# Nanobody substitutions at the surface of TsaB

The target was TsaB from Rhodobacterales, the type 1 dimerization subunit of the tRNA (adenosine(37)-N6)-threonylcarbamoyltransferase complex.

Target sequence: MTLTLGFDSSAAHCAAALLKDGVVIARHSEDMSRGQAERLMPMLEELLAAQGVGWPDLTRIGVGTGPGNFTGIRIAVAAARGLALSLGIPALGVTTFEAIRMDAQGAAAVPAPQGLYHVEGQVGQIRTVAMETLNGATLPPEPAELAVRIARLASVKVPGARPAPLYLRPADAAPARDAPPTILT

Starting nanobody, numbered sequentially along its chain: QVQLQESGGGLVQPGSSLRLSCAASGFTFSYYEMHWVRQAPGKGPEWVSSIFAFFGFTNYATSVKGRFSISRDNPSKTLYLQMNSLRPEDSAVYYCARENPFDDEPGLDALDYRGQGTQVTVSS

All structures and binding outcomes described here were predicted by a computer model rather than measured.

## CDR2 on the target's helices and the neighboring loops

Trial 1 made F54Q+D103Y in the starting design, which served as the template, and predicted affinity decreased sharply. In the template, CDR2 residue Phe54 lay against target Arg74, Ile75 and Ala78, while the backbone of CDR3 residue Asp103 hydrogen-bonded to target Arg81 and Arg162. Polar glutamine may suit that helical surface poorly, but the variant could not be placed reliably, leaving its contacts unknown.

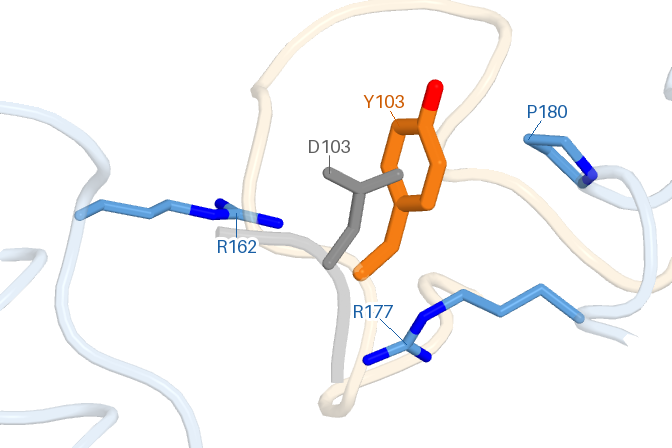
D103Y is shown with target Arg162, Arg177 and Pro180; in close-ups the old side chain is gray, the new one orange and the target's residues blue. Throughout, dashed lines are the polar contacts of just the one model drawn; some don't hold up in repeat predictions, and the text doesn't count them.

In trial 2, N100F+D103Y was predicted to diminish binding. Binder Asn100 had only grazed target Arg81 and Arg162. Two added aromatic rings might have crowded CDR3 or changed its shape, although no dependable model of the complex emerged to show this.

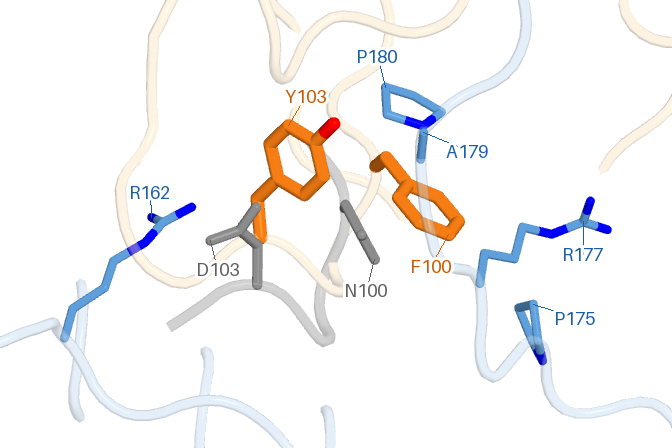
N100F+D103Y is shown with target Arg162, Pro175, Arg177, Ala179 and Pro180.

Trial 3 tested F55M alone, and the predicted effect was negative. The binder's Phe55 ring had rested on a hydrophobic patch formed by target Ala37, Met41, Ile75, Ala78 and Ala79. Methionine is also nonpolar, so the result suggests that a broad, rigid ring fits there better than a flexible chain. Where the methionine sat was uncertain.

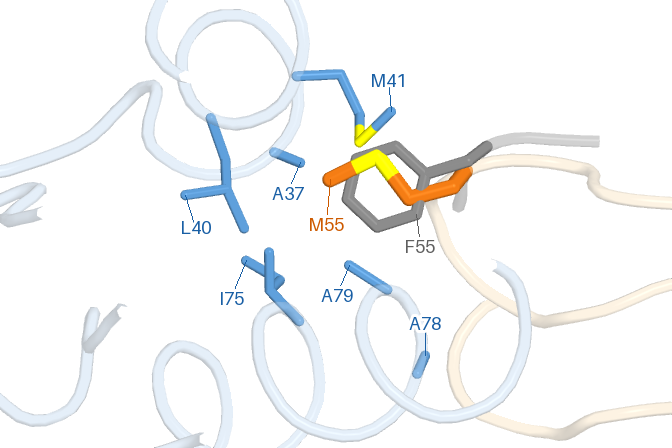
F55M is shown with target Ala37, Leu40, Met41, Ile75, Ala78 and Ala79.

The substitutions of trial 4, F57Y+D104Y+Y113W, were expected to hurt. Binder Phe57 had contacted target Met41, Gly82 and Leu83, a nonpolar setting that may not welcome a hydroxyl. Binder Asp104 had met target Ala161 and Arg162, while binder Tyr113 had no consistent partner. The variant's placement was unresolved, and no single change could be blamed.

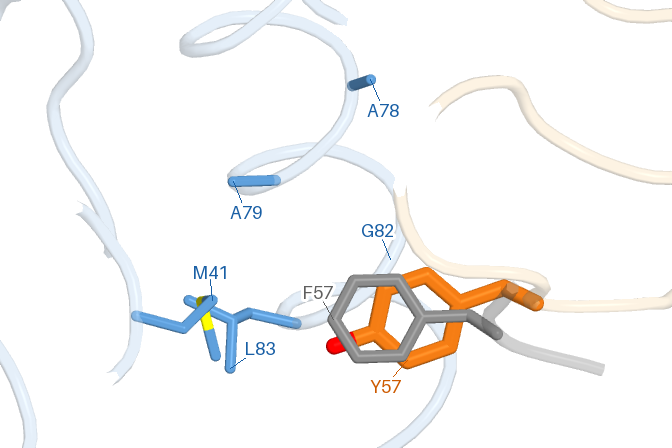
F57Y is shown with target Met41, Ala78, Ala79, Gly82 and Leu83.

With F52E+F102L+D104E, the trial 5 variant was predicted to bind much more weakly. It lengthened the acid at binder position 104 and removed two rings: Phe52, which had covered target Arg81, Gly82 and Leu85, and Phe102, which had met target Phe70 and Pro165. Losing either ring could have mattered, but the prediction gave no trustworthy arrangement to inspect.

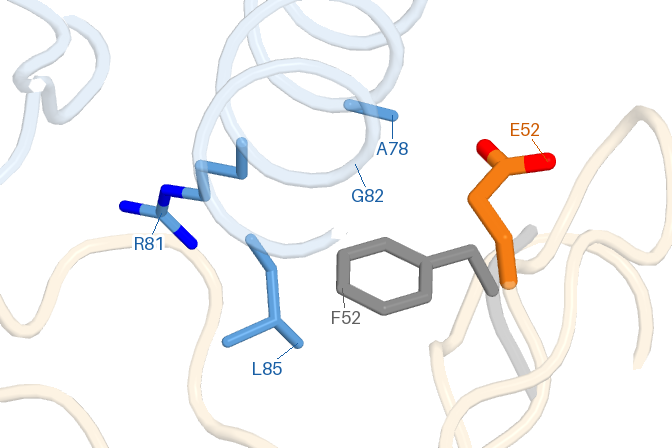
F52E, with the variant laid onto the template's pose, is shown with target Ala78, Arg81, Gly82 and Leu85.

Trial 6 introduced F57L+D112Y, and predicted affinity decreased. Binder Asp112 had made no lasting target contact, whereas leucine at position 57 offered less surface than phenylalanine to target Met41, Gly82 and Leu83. Poorer packing is plausible, but with the binding geometry uncertain, so is an indirect effect of position 112 on CDR3.

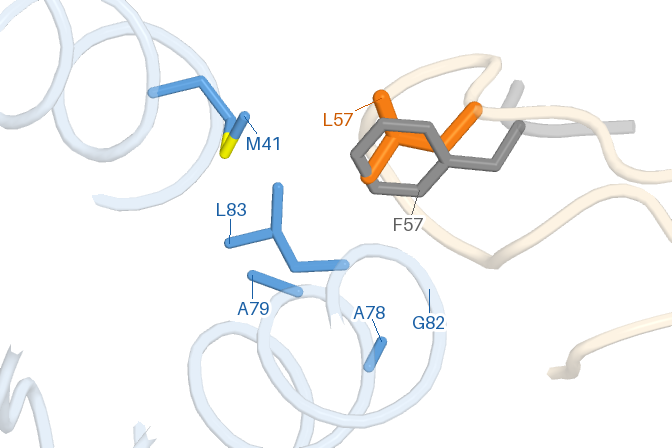
F57L is shown with target Met41, Ala78, Ala79, Gly82 and Leu83.

For F57L+N59Q+D103Y in trial 7, the predicted effect was strongly negative. Binder Asn59 had leaned on target Leu85, and glutamine lengthened that side chain by one carbon. The other two substitutions had each appeared in unfavorable combinations, so their costs may have accumulated. The new contacts could not be established.

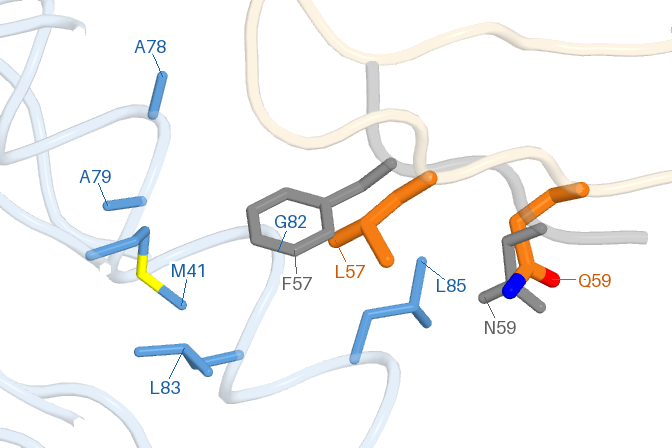
F57L+N59Q is shown with target Met41, Ala78, Ala79, Gly82, Leu83 and Leu85.

## Around the target's arginines

Trial 8, E33R+N100L, was predicted to diminish binding greatly. Glu33 in CDR1 had formed a salt bridge with target Arg74, so an arginine there probably replaced attraction with repulsion. The leucine at binder position 100 may also have contributed. This variant had no convincing placement either, and the starting design remained the template.

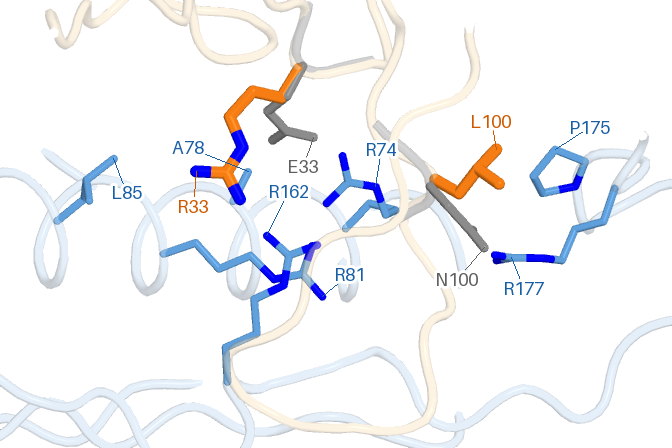
E33R+N100L, with the variant laid onto the template's pose, is shown with target Arg74, Ala78, Arg81, Leu85, Arg162, Pro175 and Arg177.

Trial 9 made D103S+D104T+P106L, and predicted affinity increased. Binder Ser103 kept the backbone hydrogen bonds to target Arg81 and Arg162, and binder Thr104 still touched target Ala161 and paired its backbone with that of Arg162. Main-chain bonds can survive a change of side chain if the loop keeps its shape. Binder Leu106 now packed against target Arg162, which proline had only brushed. That contact may have helped, though it was not tested separately. All three substitutions entered the template.

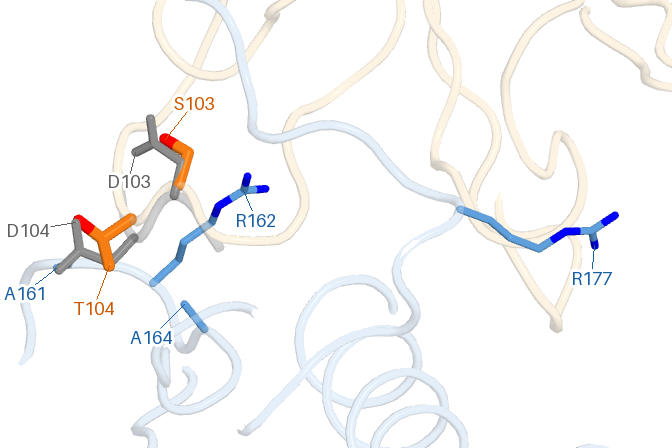
D103S+D104T is shown with target Ala161, Arg162, Ala164 and Arg177.

In trial 10, Y31E+T104E was expected to help. Tyr31 in CDR1 had hydrogen-bonded to target Arg74 through its backbone, and glutamate kept that bond while adding a salt bridge. However, binder Glu33 lost its own bridge to the same arginine, and binder Glu104 stayed against target Ala161 but lost the backbone bond with Arg162. Position 31 may be the better place for an acid facing Arg74, although these trades do not clearly explain the gain. Both substitutions were carried forward.

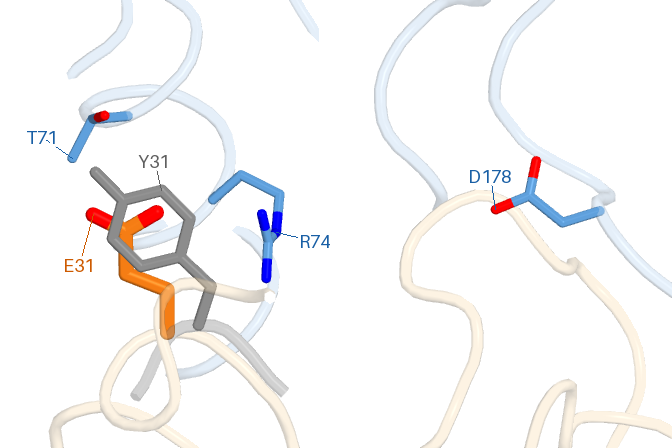
Y31E is shown with target Thr71, Arg74 and Asp178.

Trial 11 tested F52E by itself, and the variant was predicted to bind more tightly. Glutamate lay against target Ala78, giving up the ring's contacts with Arg81, Gly82 and Leu85. Binder Glu31 gained a hydrogen bond to target Thr71, while binder Phe54, Phe57 and Asn59 lost their packing with target Ala78, Leu83 and Leu85, respectively.

These contacts do not account for the result, though an extra negative charge might suit an arginine-rich surface. F52E had also been part of trial 5, a reminder that a combination on one background says little about its members on another. The variant became the template.

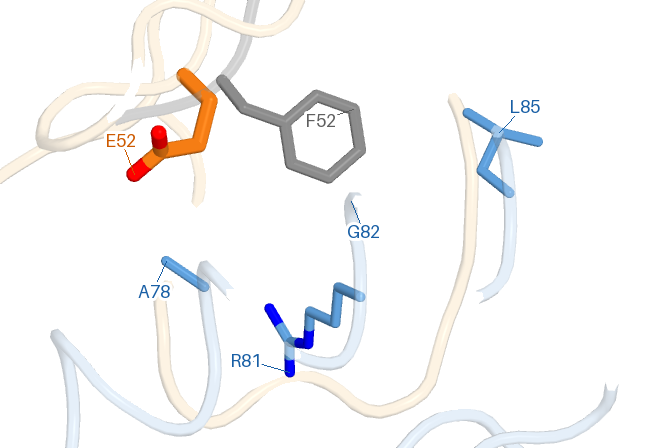
F52E is shown with target Ala78, Arg81, Gly82 and Leu85.

## CDR3 between target helix and loop

Trial 12, N59A+P101W+L106P, was predicted to boost binding. Binder Pro101 had touched target Arg74 and made a backbone hydrogen bond to Arg81. Tryptophan kept both and also reached target Val77, Ala78 and Pro165, spanning helix and loop with its large ring. Binder Ala59 had no steady partner, and the restored Pro106 only skimmed target Arg162.

The nanobody also shifted. Its Glu104 regained the backbone bond with target Arg162 as its Glu105 lost one. At target Arg74, binder Glu31 exchanged its backbone bond for packing, and binder Tyr32 lost its packing. Tryptophan is a plausible contributor, but the three changes came together and were adopted together.

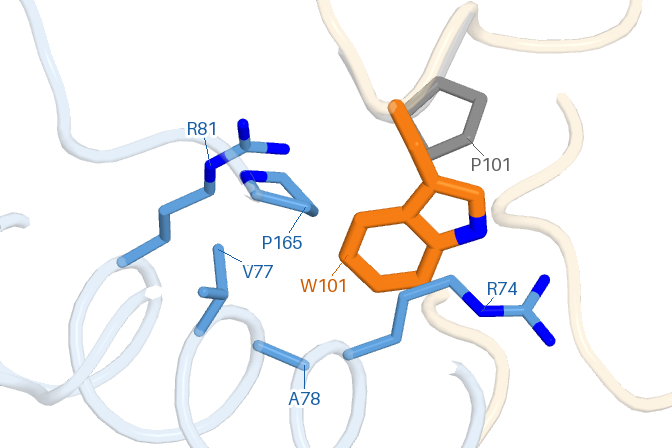
P101W is shown with target Arg74, Val77, Ala78, Arg81 and Pro165.

After N100S+F102D+E104D in trial 13, predicted affinity decreased steeply. Binder Phe102 had nestled against target Phe70, Pro165 and Tyr167, whereas aspartate reached only Tyr167. Binder Ser100 lost asparagine's contact with target Pro181, while Asp104 preserved the contacts of Glu104. The nanobody moved, its Tyr32 now bonding to target Arg74 and its Phe54 meeting target Ala78. Placing a small, charged group among nonpolar rings was probably costly.

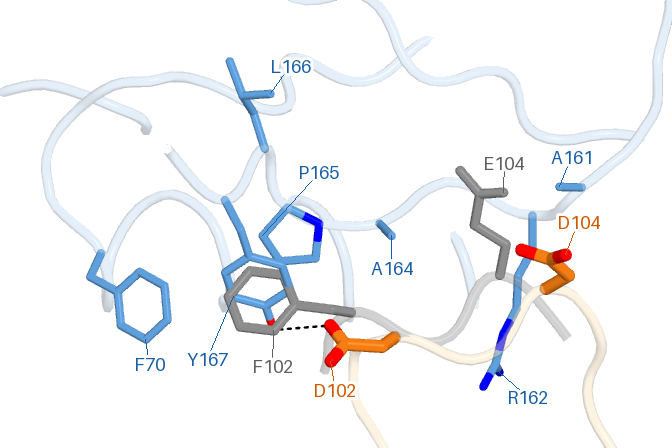
F102D+E104D is shown with target Phe70, Ala161, Arg162, Ala164, Pro165, Leu166 and Tyr167.

Trial 14 made the single substitution W101I, and the predicted effect was negative. Isoleucine retained the contacts with target Arg74, Pro165 and Arg81 but missed Val77 and Ala78. Renewed contacts from binder Tyr32 to target Arg74 and from binder Glu105 to target Arg162 did not compensate. This isolated comparison suggests that position 101 benefits from tryptophan's reach as well as its hydrophobicity.

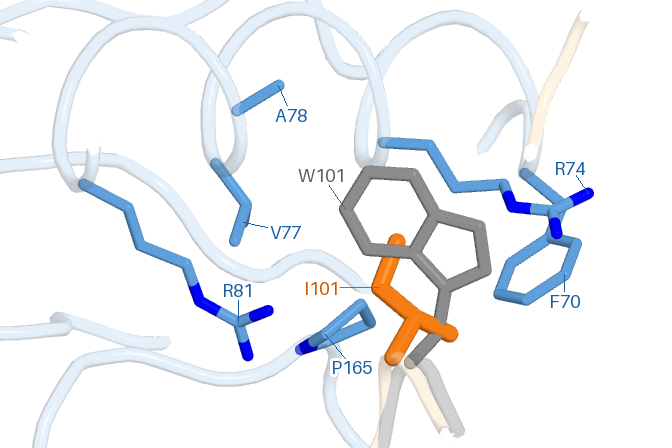
W101I is shown with target Phe70, Arg74, Val77, Ala78, Arg81 and Pro165.

## Polar contacts and aromatic patches across the CDRs

In trial 15, F27H+E31T+E99Q was expected to hurt considerably. Binder Glu31 had formed salt bridges with target Arg74 and Arg177 and a hydrogen bond with Thr71; threonine offered only a hydrogen bond to Arg74. Likewise, binder Glu99's bridges to target Arg81 and Arg162 gave way to a hydrogen bond with Arg162. Binder position 27 lost a faint contact with target Asp178. Removing the two charges probably outweighed the extra packing gained by binder Phe54 and Trp101.

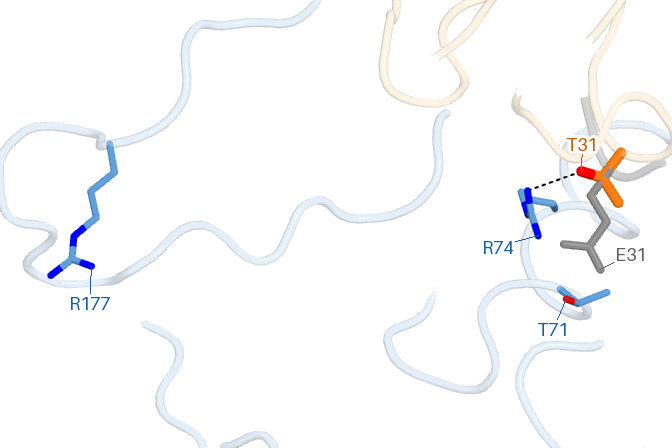
E31T is shown with target Thr71, Arg74 and Arg177.

The trial 16 variant, F27H+S103Q+E105M, was predicted to bind far more weakly. The nanobody changed position, and none of the new residues held a stable target contact. Binder Ser103's backbone bond to target Arg162 disappeared, along with glancing contacts from binder Phe27 and Glu105. A longer side chain at 103 may have disturbed the loop, as tyrosine might have earlier, but neither was tested alone, and F27H was shared with trial 15.

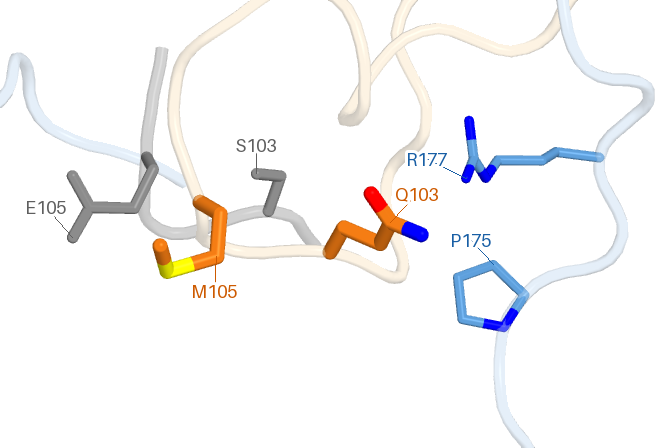
S103Q+E105M, with the old binder laid onto the new pose, is shown with target Pro175 and Arg177.

Trial 17 combined W101P+F102E+P106Y, which was predicted to diminish binding severely. Binder Pro101 gave up target Val77, Ala78 and Pro165, and binder Glu102, like aspartate before it, kept only target Tyr167. Binder Tyr106 added hydrogen bonds to the backbone of target Gly160 and Arg162 and lay against Ala161 and Arg162. Those additions, with smaller adjustments in CDR1 and CDR2, apparently could not replace the two adjacent aromatic side chains.

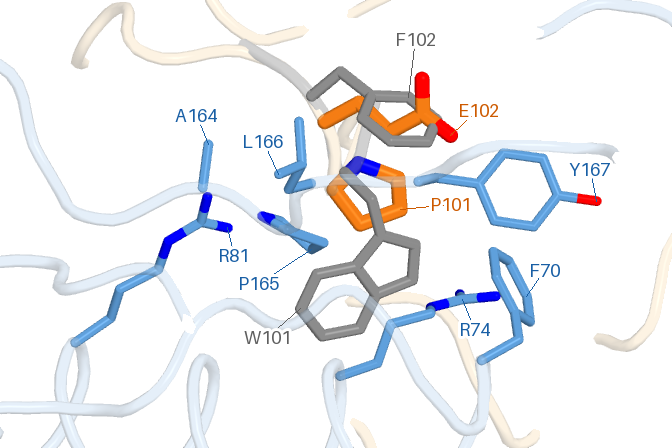
W101P+F102E is shown with target Phe70, Arg74, Arg81, Ala164, Pro165, Leu166 and Tyr167.

With E31D+F55L+Y113K in trial 18, predicted affinity decreased. The binder's shorter Asp31 still bridged to target Arg74 but no longer reached Thr71 or Arg177. Binder Leu55 kept target Ala78 and Ala79 and gained Ala37, but lost Met41 and Ile75. Binder position 113 remained at the fringe, near target Thr182 and Leu184, and binder Glu105 gained a backbone bond to target Arg162. Reduced reach at 31, 55 or both could explain the loss, and the template was kept.

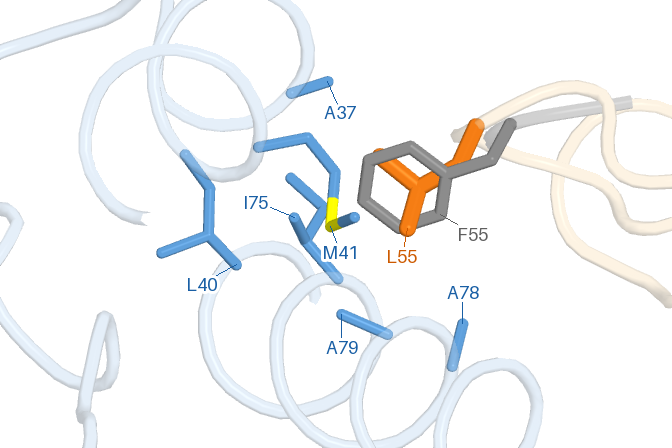
F55L is shown with target Ala37, Leu40, Met41, Ile75, Ala78 and Ala79.

## The interface as a whole

The best design was the template from trial 12, which was predicted to bind far more tightly than the start and differed from it by Y31E+F52E+N59A+P101W+D103S+D104E.

Final sequence: QVQLQESGGGLVQPGSSLRLSCAASGFTFSEYEMHWVRQAPGKGPEWVSSIEAFFGFTAYATSVKGRFSISRDNPSKTLYLQMNSLRPEDSAVYYCARENWFSEEPGLDALDYRGQGTQVTVSS

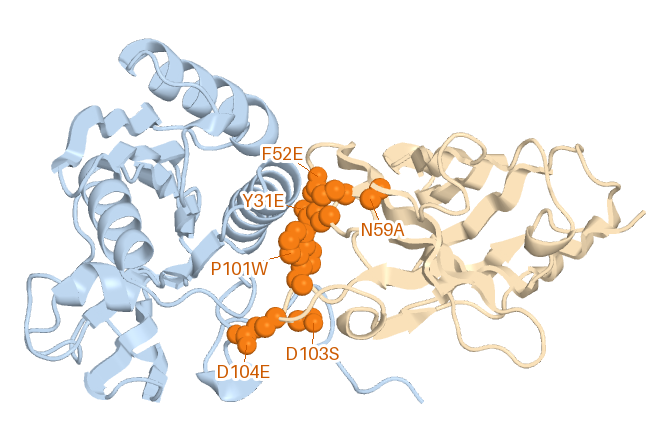
The whole final complex is shown with the target pale blue, the binder pale orange and the side chains that differ from the start as orange spheres.

The predictions favor a binder that covers this target's nonpolar patches with aromatic rings. In CDR3, Trp101 spanned target Val77, Ala78 and Pro165, and Phe102 met target Phe70, Pro165 and Tyr167. In CDR2, Phe54, Phe55 and Phe57 lined the target's helices. Single substitutions support the choice of Trp101 and Phe55, while the evidence for the other rings comes from combinations.

They also favor acids facing the target's arginines: binder Glu31 for Arg74 and Arg177, and binder Glu99 for Arg81 and Arg162. Glutamate was preferred to phenylalanine at binder position 52, even without a salt bridge. Binder positions 103 and 104 held target Arg162 through their backbones, with a small side chain at 103 and a polar or acidic one at 104.

The changes to avoid, as far as these predictions can separate them, are smaller or more flexible side chains at binder positions 55 and 101, an acid at 102, bulk at 103, a positive charge at 33, and the removal of the charges at 31 and 99.